Designing a helical binder for a basic surface of ribosomal protein uS9

A surface rich in lysine and arginine poses a mixed chemical problem. Its charged tips need water or polar partners, while the hydrocarbon stems beneath them can accept nonpolar packing. The site studied here, on the bacterial small ribosomal subunit protein uS9, combined such side chains with tyrosines, an isoleucine and a histidine, mostly on strands and adjoining loops. All structures and binding outcomes were computed, and none was tested by experiment.

Target sequence: MATQKYFYGTGKRKSAIARVRLYSGNKPGGVTVNGKPLQEAIPVEIWQKSATRPLEILEISDNVSIVAKTHGGGISGQADALSLGISRALIKMDPAFRKKLKTKGLLTRDSRVKESKKYGLKRARKAQQFTKR

Starting binder sequence: ESEEERRKREERELLEQNLRSNEEELAELEAMLEEYKGRDAKEERLVRAVMAEVRREIRELERKIAALQ

The two are predicted to dock like this:
């Protein structure tokens, strides 16, 4: 395979890490995961759609090729990690994509840390005084 | 500069861009590793395995770049 420029993106969701290589240009579209087509690597349609949603939102599924490797986690976590990795690679290709991907929730860190001090706790109110803003 | 030399230079530039991308990825993984060290052995092991894979990619890119000299 001839040398081609690719954009690298890493996504992590709790126990899964996805390493994404995004190749742009006039290539057949497609997502290969761990050396297999996406449909074989993640044989559940809702998670296949979750993984490729960044491509669908930007309407570039046919203009890029994704080669990814996943580590750890279950299929759902791998799909989420893939989505984040693809989104990050897309932003490296064109930073203008960041706003649209963020608005659609594709850059959201949904893995919840145990602390979960976002709302509600008195100690969270005390931590709210950490005024580094 | 001959046409062949220009093609080699352009290929080297592409490989170097890919190399920098992997080096940035490794740096991000190193930062992630520090968050898990001493806290979650399973997550730490996962991050280390991914780092090892990225390091292998970097070595492969370096070999390809050297072969173009």
């Amino acid at each position: 395979m001839a040398t081609q420029k690719y954009f690298y993106g890493t996504g992590k969701r709790k126990s899964a890490i996805a390493r994404v290589r995004l190749y742009s240009g006039n290539k057949p579209g497609g997502v290969t995961v761990n050396g297999k087509p996406l449909q074989e690597a993640i044989p559940v349609e809702i998670w296949q759609k979750s993984a490729t949603r960044p491509l669908e939102i930007l309407e570039i599924s046919d203009n890029v090729s994704i080669v990814a490797k996943t580590h750890g986690g279950g299929i759902s976590g791998q799909a989420d990690a893939l989505s984040l990795g693809i989104s990050r690679a897309l932003i490296k290709m064109d930073p203008a994509f960041r706003k649209k991907l963020k608005t659609k929730g594709l850059l959201t860190r949904d893995s919840r840390v145990k602390e979960s001090k976002k709302y509600g706790l008195k100690r969270a109110r005390k931590a709210q005084q950490f005024t580094k803003r | 500069e001959s046409e062949e030399e220009r093609r080699k230079r352009e290929e080297r530039e592409l490989l170097e861009q890919n190399l920098r991308s992997n080096e940035e990825e490794l740096a991000e993984l190193e930062a992630m590793l520090e968050e898990y060290k001493g806290r979650d052995a399973k997550e730490e092991r996962l991050v280390r395995a991914v780092m090892a894979e990225v390091r292998r990619e970097i070595r492969e890119l370096e070999r390809k770049i050297a072969a173009l000299q």

The starting design, a 69-residue minibinder, engaged the target with two helices. Helix 1 ran from the N-terminal loop of uS9 past its Y8 and T10 to K12, while helix 2 lay over target I17, R19, R21, K69 and H71. Each variant was made from the current lead, initially this design, and compared with it. Changes always refer to binder residues.

L15Y/M32W weakened predicted binding. In helix 1, L15 had packed against target T3 and M32 against target K12. The variant could not be placed confidently on the target, so its contacts were unknown. The larger rings may have fitted poorly, but neither change was tested alone.

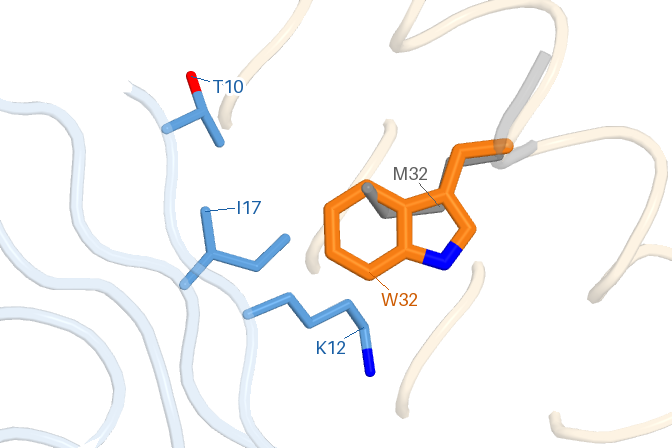
M32W near target T10, K12 and I17, overlaid on the earlier pose, with the old side chain gray, the new one orange and target residues blue. Only one of the repeated predictions is pictured each time, with dashes for its possible hydrogen bonds; the text goes by what most predictions agree on, which may be fewer bonds.

With E43Q, the modelled interface deteriorated. E43, in helix 2, had formed a salt bridge with target K12, and no reliable pose emerged without it. Glutamine keeps the shape of glutamate but lacks its charge, suggesting that the attraction mattered in this design.

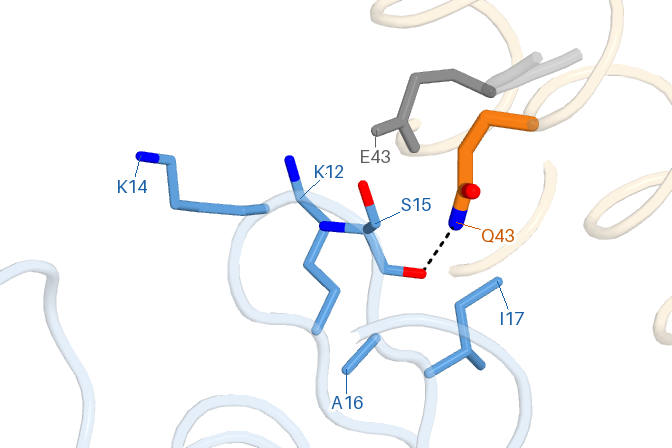
E43Q beside target K12, K14, S15 and I17.

N18F also gave weaker predicted binding. N18 of helix 1 had hydrogen-bonded to the backbone of target Q4 and Y6 and rested against Y6. The new placement was uncertain, but a phenyl ring cannot make those bonds and may have left the backbone without a partner.

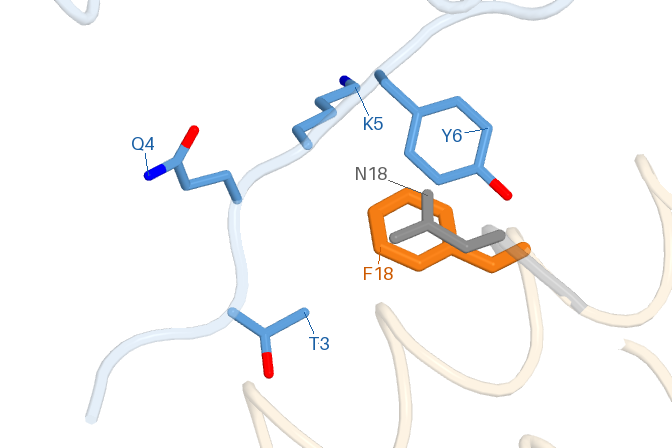
N18F beside target T3 to Y6.

Predicted binding was much weaker for E24S/E25K, which had no dependable pose. In helix 1, E24 had paired with target K92, while E25 had packed on target Y8 and T10 and hydrogen-bonded to T10. Removing both acids and adding a lysine plausibly made the helix less suited to a basic surface.

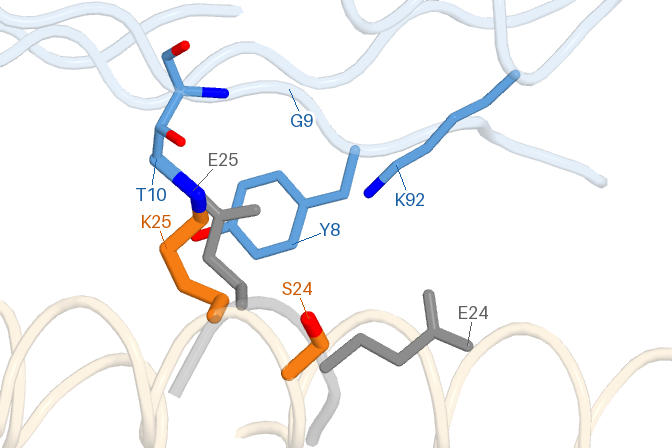
E24S/E25K with target Y8, T10 and K92.

L14F/V54I caused the modelled interface to deteriorate. L14 in helix 1 had lain against target T3, and V54 in helix 2 against target R19. Both changes added nonpolar bulk, but with no trustworthy pose, the loss could not be traced to either.

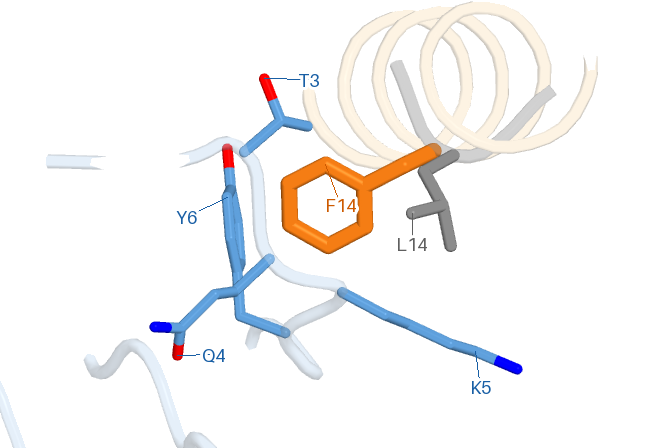
L14F near target T3 to Y6, overlaid on the earlier pose.

For E53H, predicted binding was weaker. From helix 2, E53 had packed on target R19, formed salt bridges with R19 and K69, and hydrogen-bonded to target H71. The variant's pose was unresolved, though a shorter, largely neutral histidine would be expected to replace those charge pairs poorly.

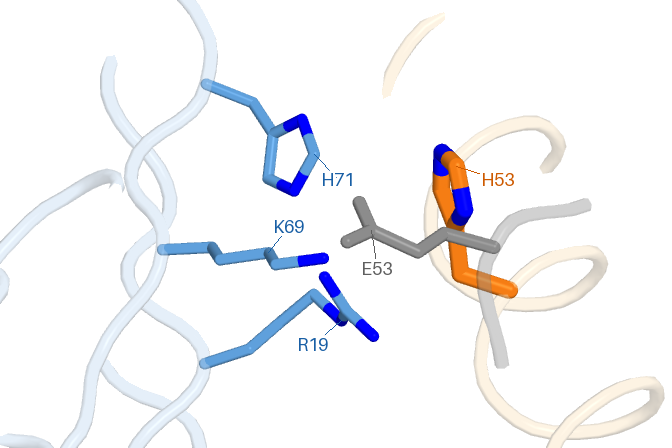
E53H among target R19, K69 and H71.

E11V/E53Q likewise weakened predicted binding and left the pose in doubt. Valine could not reproduce the hydrogen bond from E11 in helix 1 to target T3. Glutamine at 53 could still hydrogen-bond but offered no charge to target R19 and K69. Either loss could have contributed.

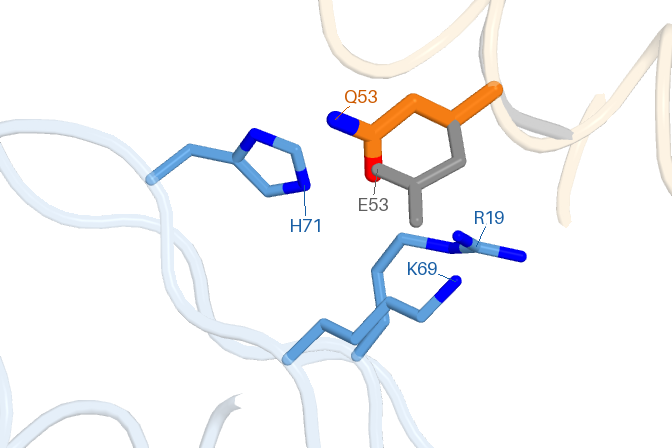
E53Q near target R19, K69 and H71, overlaid on the earlier pose.

The modelled interface deteriorated with E53Y, again without a settled placement. A tyrosine ring can stack against arginine, but that possibility apparently did not make up for the carboxylate that had joined target R19, K69 and H71.

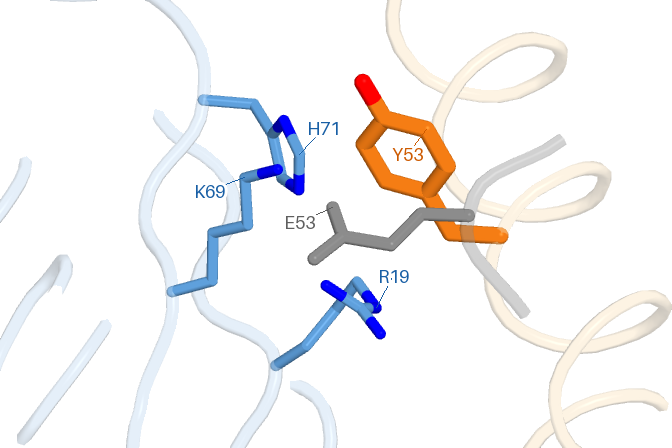
E53Y with target R19, K69 and H71.

E11P/M32P produced weaker predicted binding and no convincing pose. The changes replaced the side chains that had met target T3 and K12. Proline also lacks the backbone NH used in helical hydrogen bonding, so helix 1 itself may have been distorted.

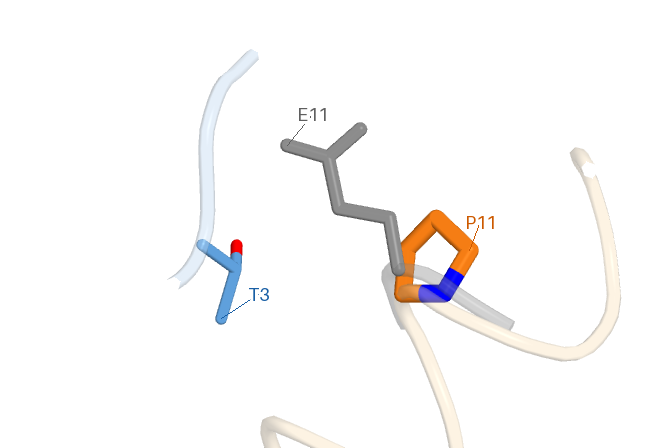
E11P beside target T3.

Under E53L/E57R, the modelled interface deteriorated sharply. These helix 2 glutamates had formed salt bridges with target R19 and K69 and with target R21, respectively. No firm pose was obtained, but losing both acids and directing an arginine toward this basic cluster probably replaced attraction with repulsion.

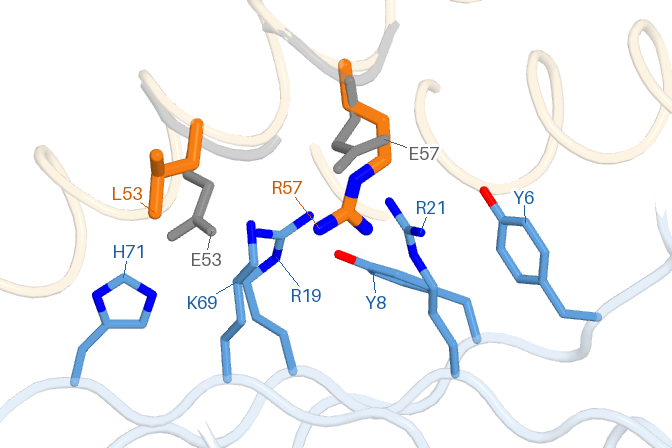
E53L/E57R near target R19, R21, K69 and H71, overlaid on the earlier pose.

S21N made predicted binding much stronger. In helix 1, serine had only grazed target Y8 and K92, whereas asparagine packed against Y8. Binder E43 also gained contact with target S15. The longer polar side chain may have filled a gap and steadied the helix, although these modest additions did not fully explain so large an effect. This variant became the current lead.

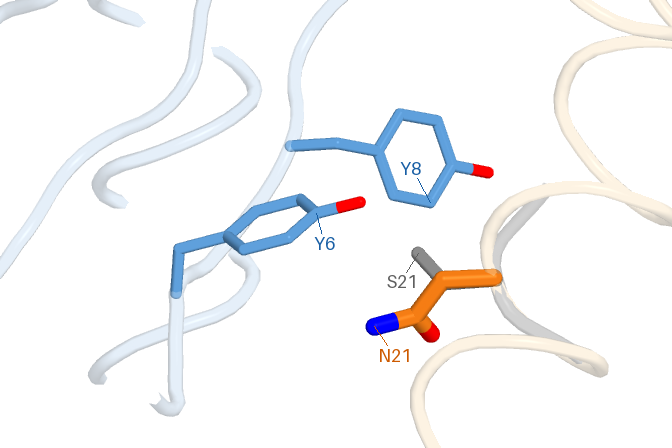
S21N beside target Y6 and Y8, with the old binder overlaid on the new pose.

With L46F, predicted binding was much weaker. The leucine in helix 2 had nestled against target S15, I17 and H71, but phenylalanine packed on target G72 instead. The salt bridge from binder E43 to target K12 disappeared, as did hydrogen bonds to target T3 and T10. Binder E28, E35 and Y36 found new polar contacts, yet the ring appeared to have shifted the interface into a poorer fit.

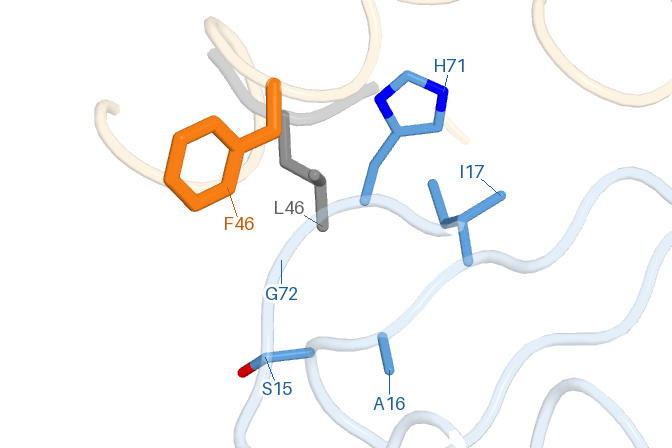
L46F with target S15, I17, H71 and G72.

E28L/V50I brought a large deterioration of the modelled interface. E28 in helix 1 had been only marginally in contact with target Y8, T10 and R88, while V50 in helix 2 had packed on target I17, R19 and H71. Lacking a credible pose, the variant could not distinguish lost charge from crowding.

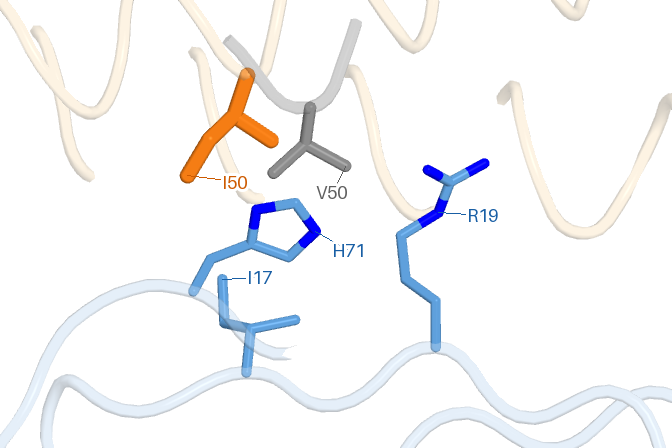
V50I facing target I17, R19 and H71.

E25I greatly weakened predicted binding. In the current lead, E25 had packed on target Y8, T10 and R19, with a hydrogen bond to T10 and a salt bridge to R19. Isoleucine retained only the packing on Y8 and T10. Although binder E28 gained a bond to T10, binder V50 lost target I17 and R19, and binder E53 lost its bond to target H71. The acid at 25 therefore seemed to help seat both helices.

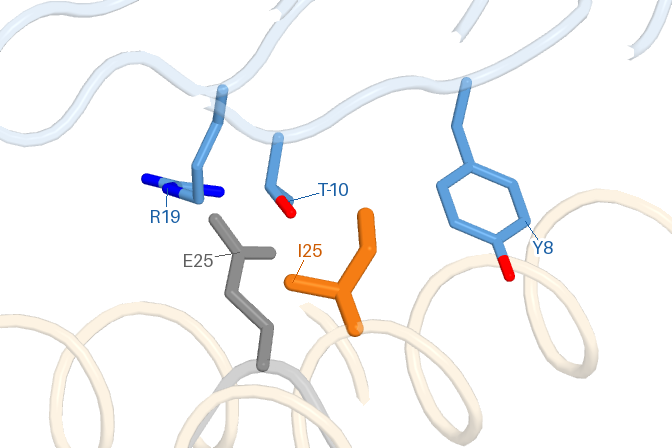
E25I beside target Y8, T10 and R19.

The modelled interface improved with N18H/E24G. In the current lead, N18 had only packed on target Y6. Histidine kept that contact, reached target A2 and hydrogen-bonded to the backbone of target Q4, combining a ring with the polarity that phenylalanine had lacked. E24 by then only skirted target Y8 and K92, so glycine probably sacrificed little. Binder L14 gained packing on target Q4, binder Q17 bonded to the Y6 backbone, and binder E28 replaced E25 in bonding to target T10, while binder E11 and L15 lost target T3. Both changes were carried forward, their separate effects unknown.

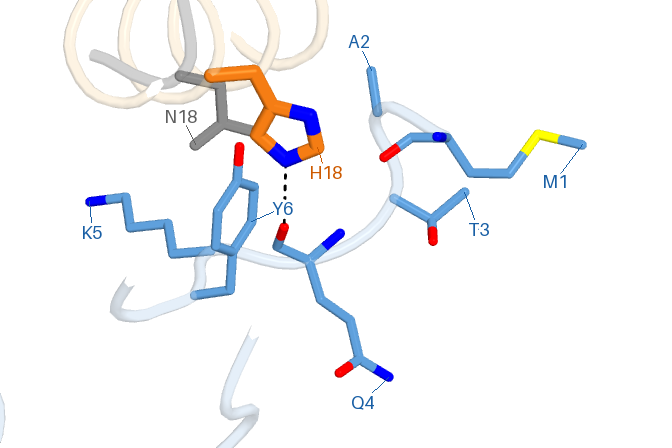
N18H alongside target M1 to Y6.

L29F/E43M strengthened predicted binding. L29 in helix 1 had scarcely reached target T10 and I17, whereas phenylalanine packed on both and on target R19. Methionine at 43 exchanged the salt bridge to target K12 and contact with target K14 for packing on target S15. Binder M32 gained contact with I17 and binder E28 bonded to target Y8, although binder L46 lost target A16. Broader nonpolar packing may have offset the charge whose removal had been costly in E43Q, but neither change was isolated. The pair entered the current lead.

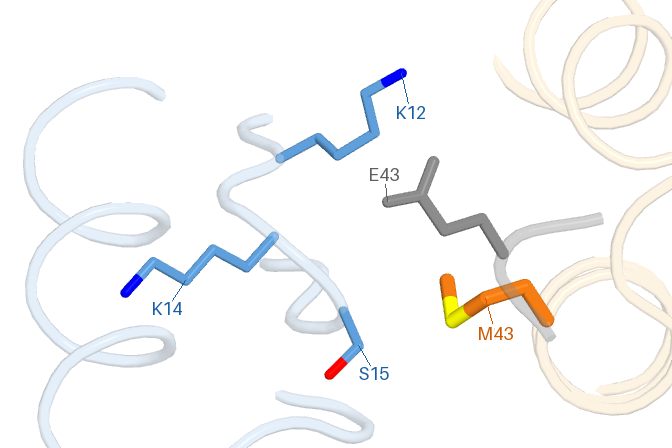
E43M near target K12, K14 and S15.

L15G left predicted binding essentially unchanged. The leucine's packing on target A2 vanished, along with the hydrogen bond from binder N22 to target Y6, suggesting that these contacts contributed little. The current lead retained L15.

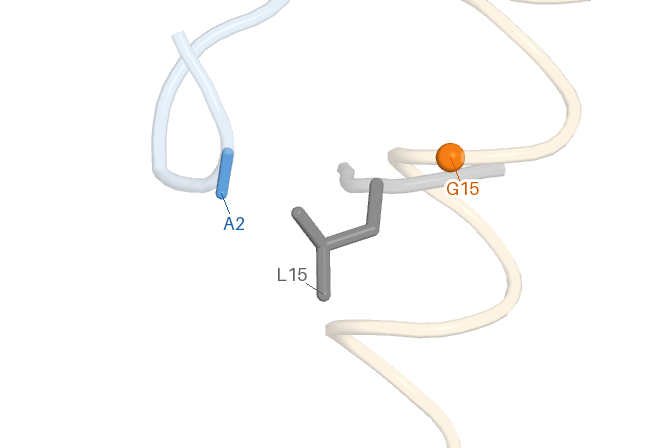
L15G beside target A2.

With Q17V/V50W, the modelled interface deteriorated severely. Q17 in helix 1 had packed on target K5 and bonded to the backbone of target Y6, whereas valine made no persistent contact. Tryptophan at 50 extended the valine's packing on target R19 and H71 to target I17, K69 and T70. Binder E25 and M43 gained packing too, but binder F29 lost target T10 and I17, and binder E28 lost its bond to target Y8. The large ring may have pushed helix 1 aside, though the lost glutamine could also have been responsible.

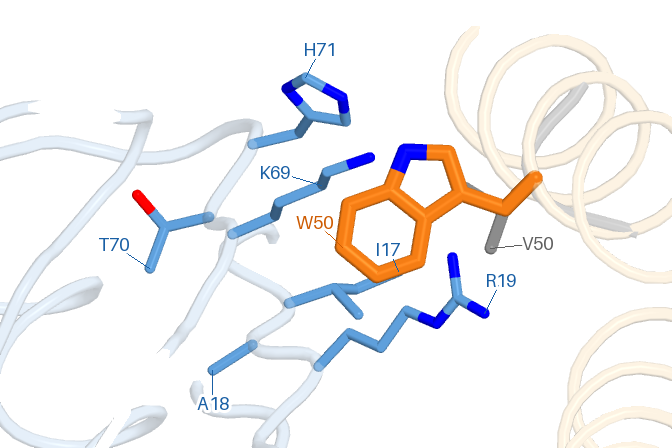
V50W among target I17, R19, K69, T70 and H71, with the old binder overlaid on the new pose.

The best design overall carried N18H/S21N/E24G/L29F/E43M. Its interface was modelled with confidence, and its predicted binding was much stronger than that of the starting design.

Final binder sequence: ESEEERRKREERELLEQHLRNNEGELAEFEAMLEEYKGRDAKMERLVRAVMAEVRREIRELERKIAALQ

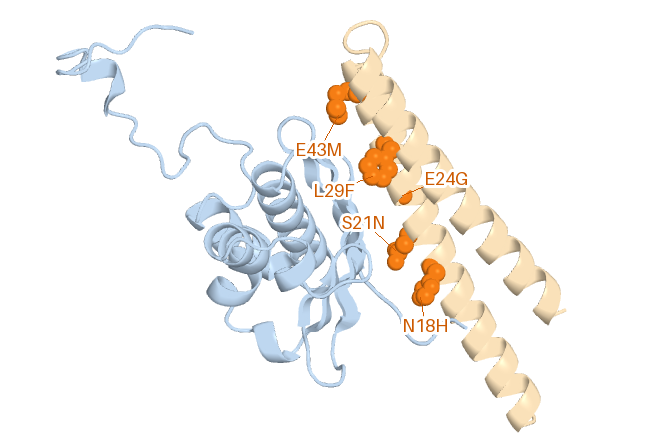
The final complex, with the target pale blue, the binder pale orange and side chains differing from the start shown as orange spheres.

Taken together, the predictions favored a binder with acids facing the basic cluster of target R19, R21 and K69. Single changes supported glutamate at binder positions 25 and 53, while the evidence for 57 came from a paired change. Along target Q4 to Y8, they favored side chains able both to pack and to hydrogen-bond, most clearly binder N21, accompanied by H18 and Q17. Around target I17 and H71, the preferred surface was nonpolar, with binder F29 and M32 beside the smaller L46 and V50. The acids at binder positions 24 and 43 could be given up alongside other changes, and the side chain at 15 appeared dispensable. The predictions argued against neutral or basic replacements for the acids at 25, 53 and 57, against phenylalanine at 18 or 46, and, less certainly, against extra bulk at 50 or proline within helix 1.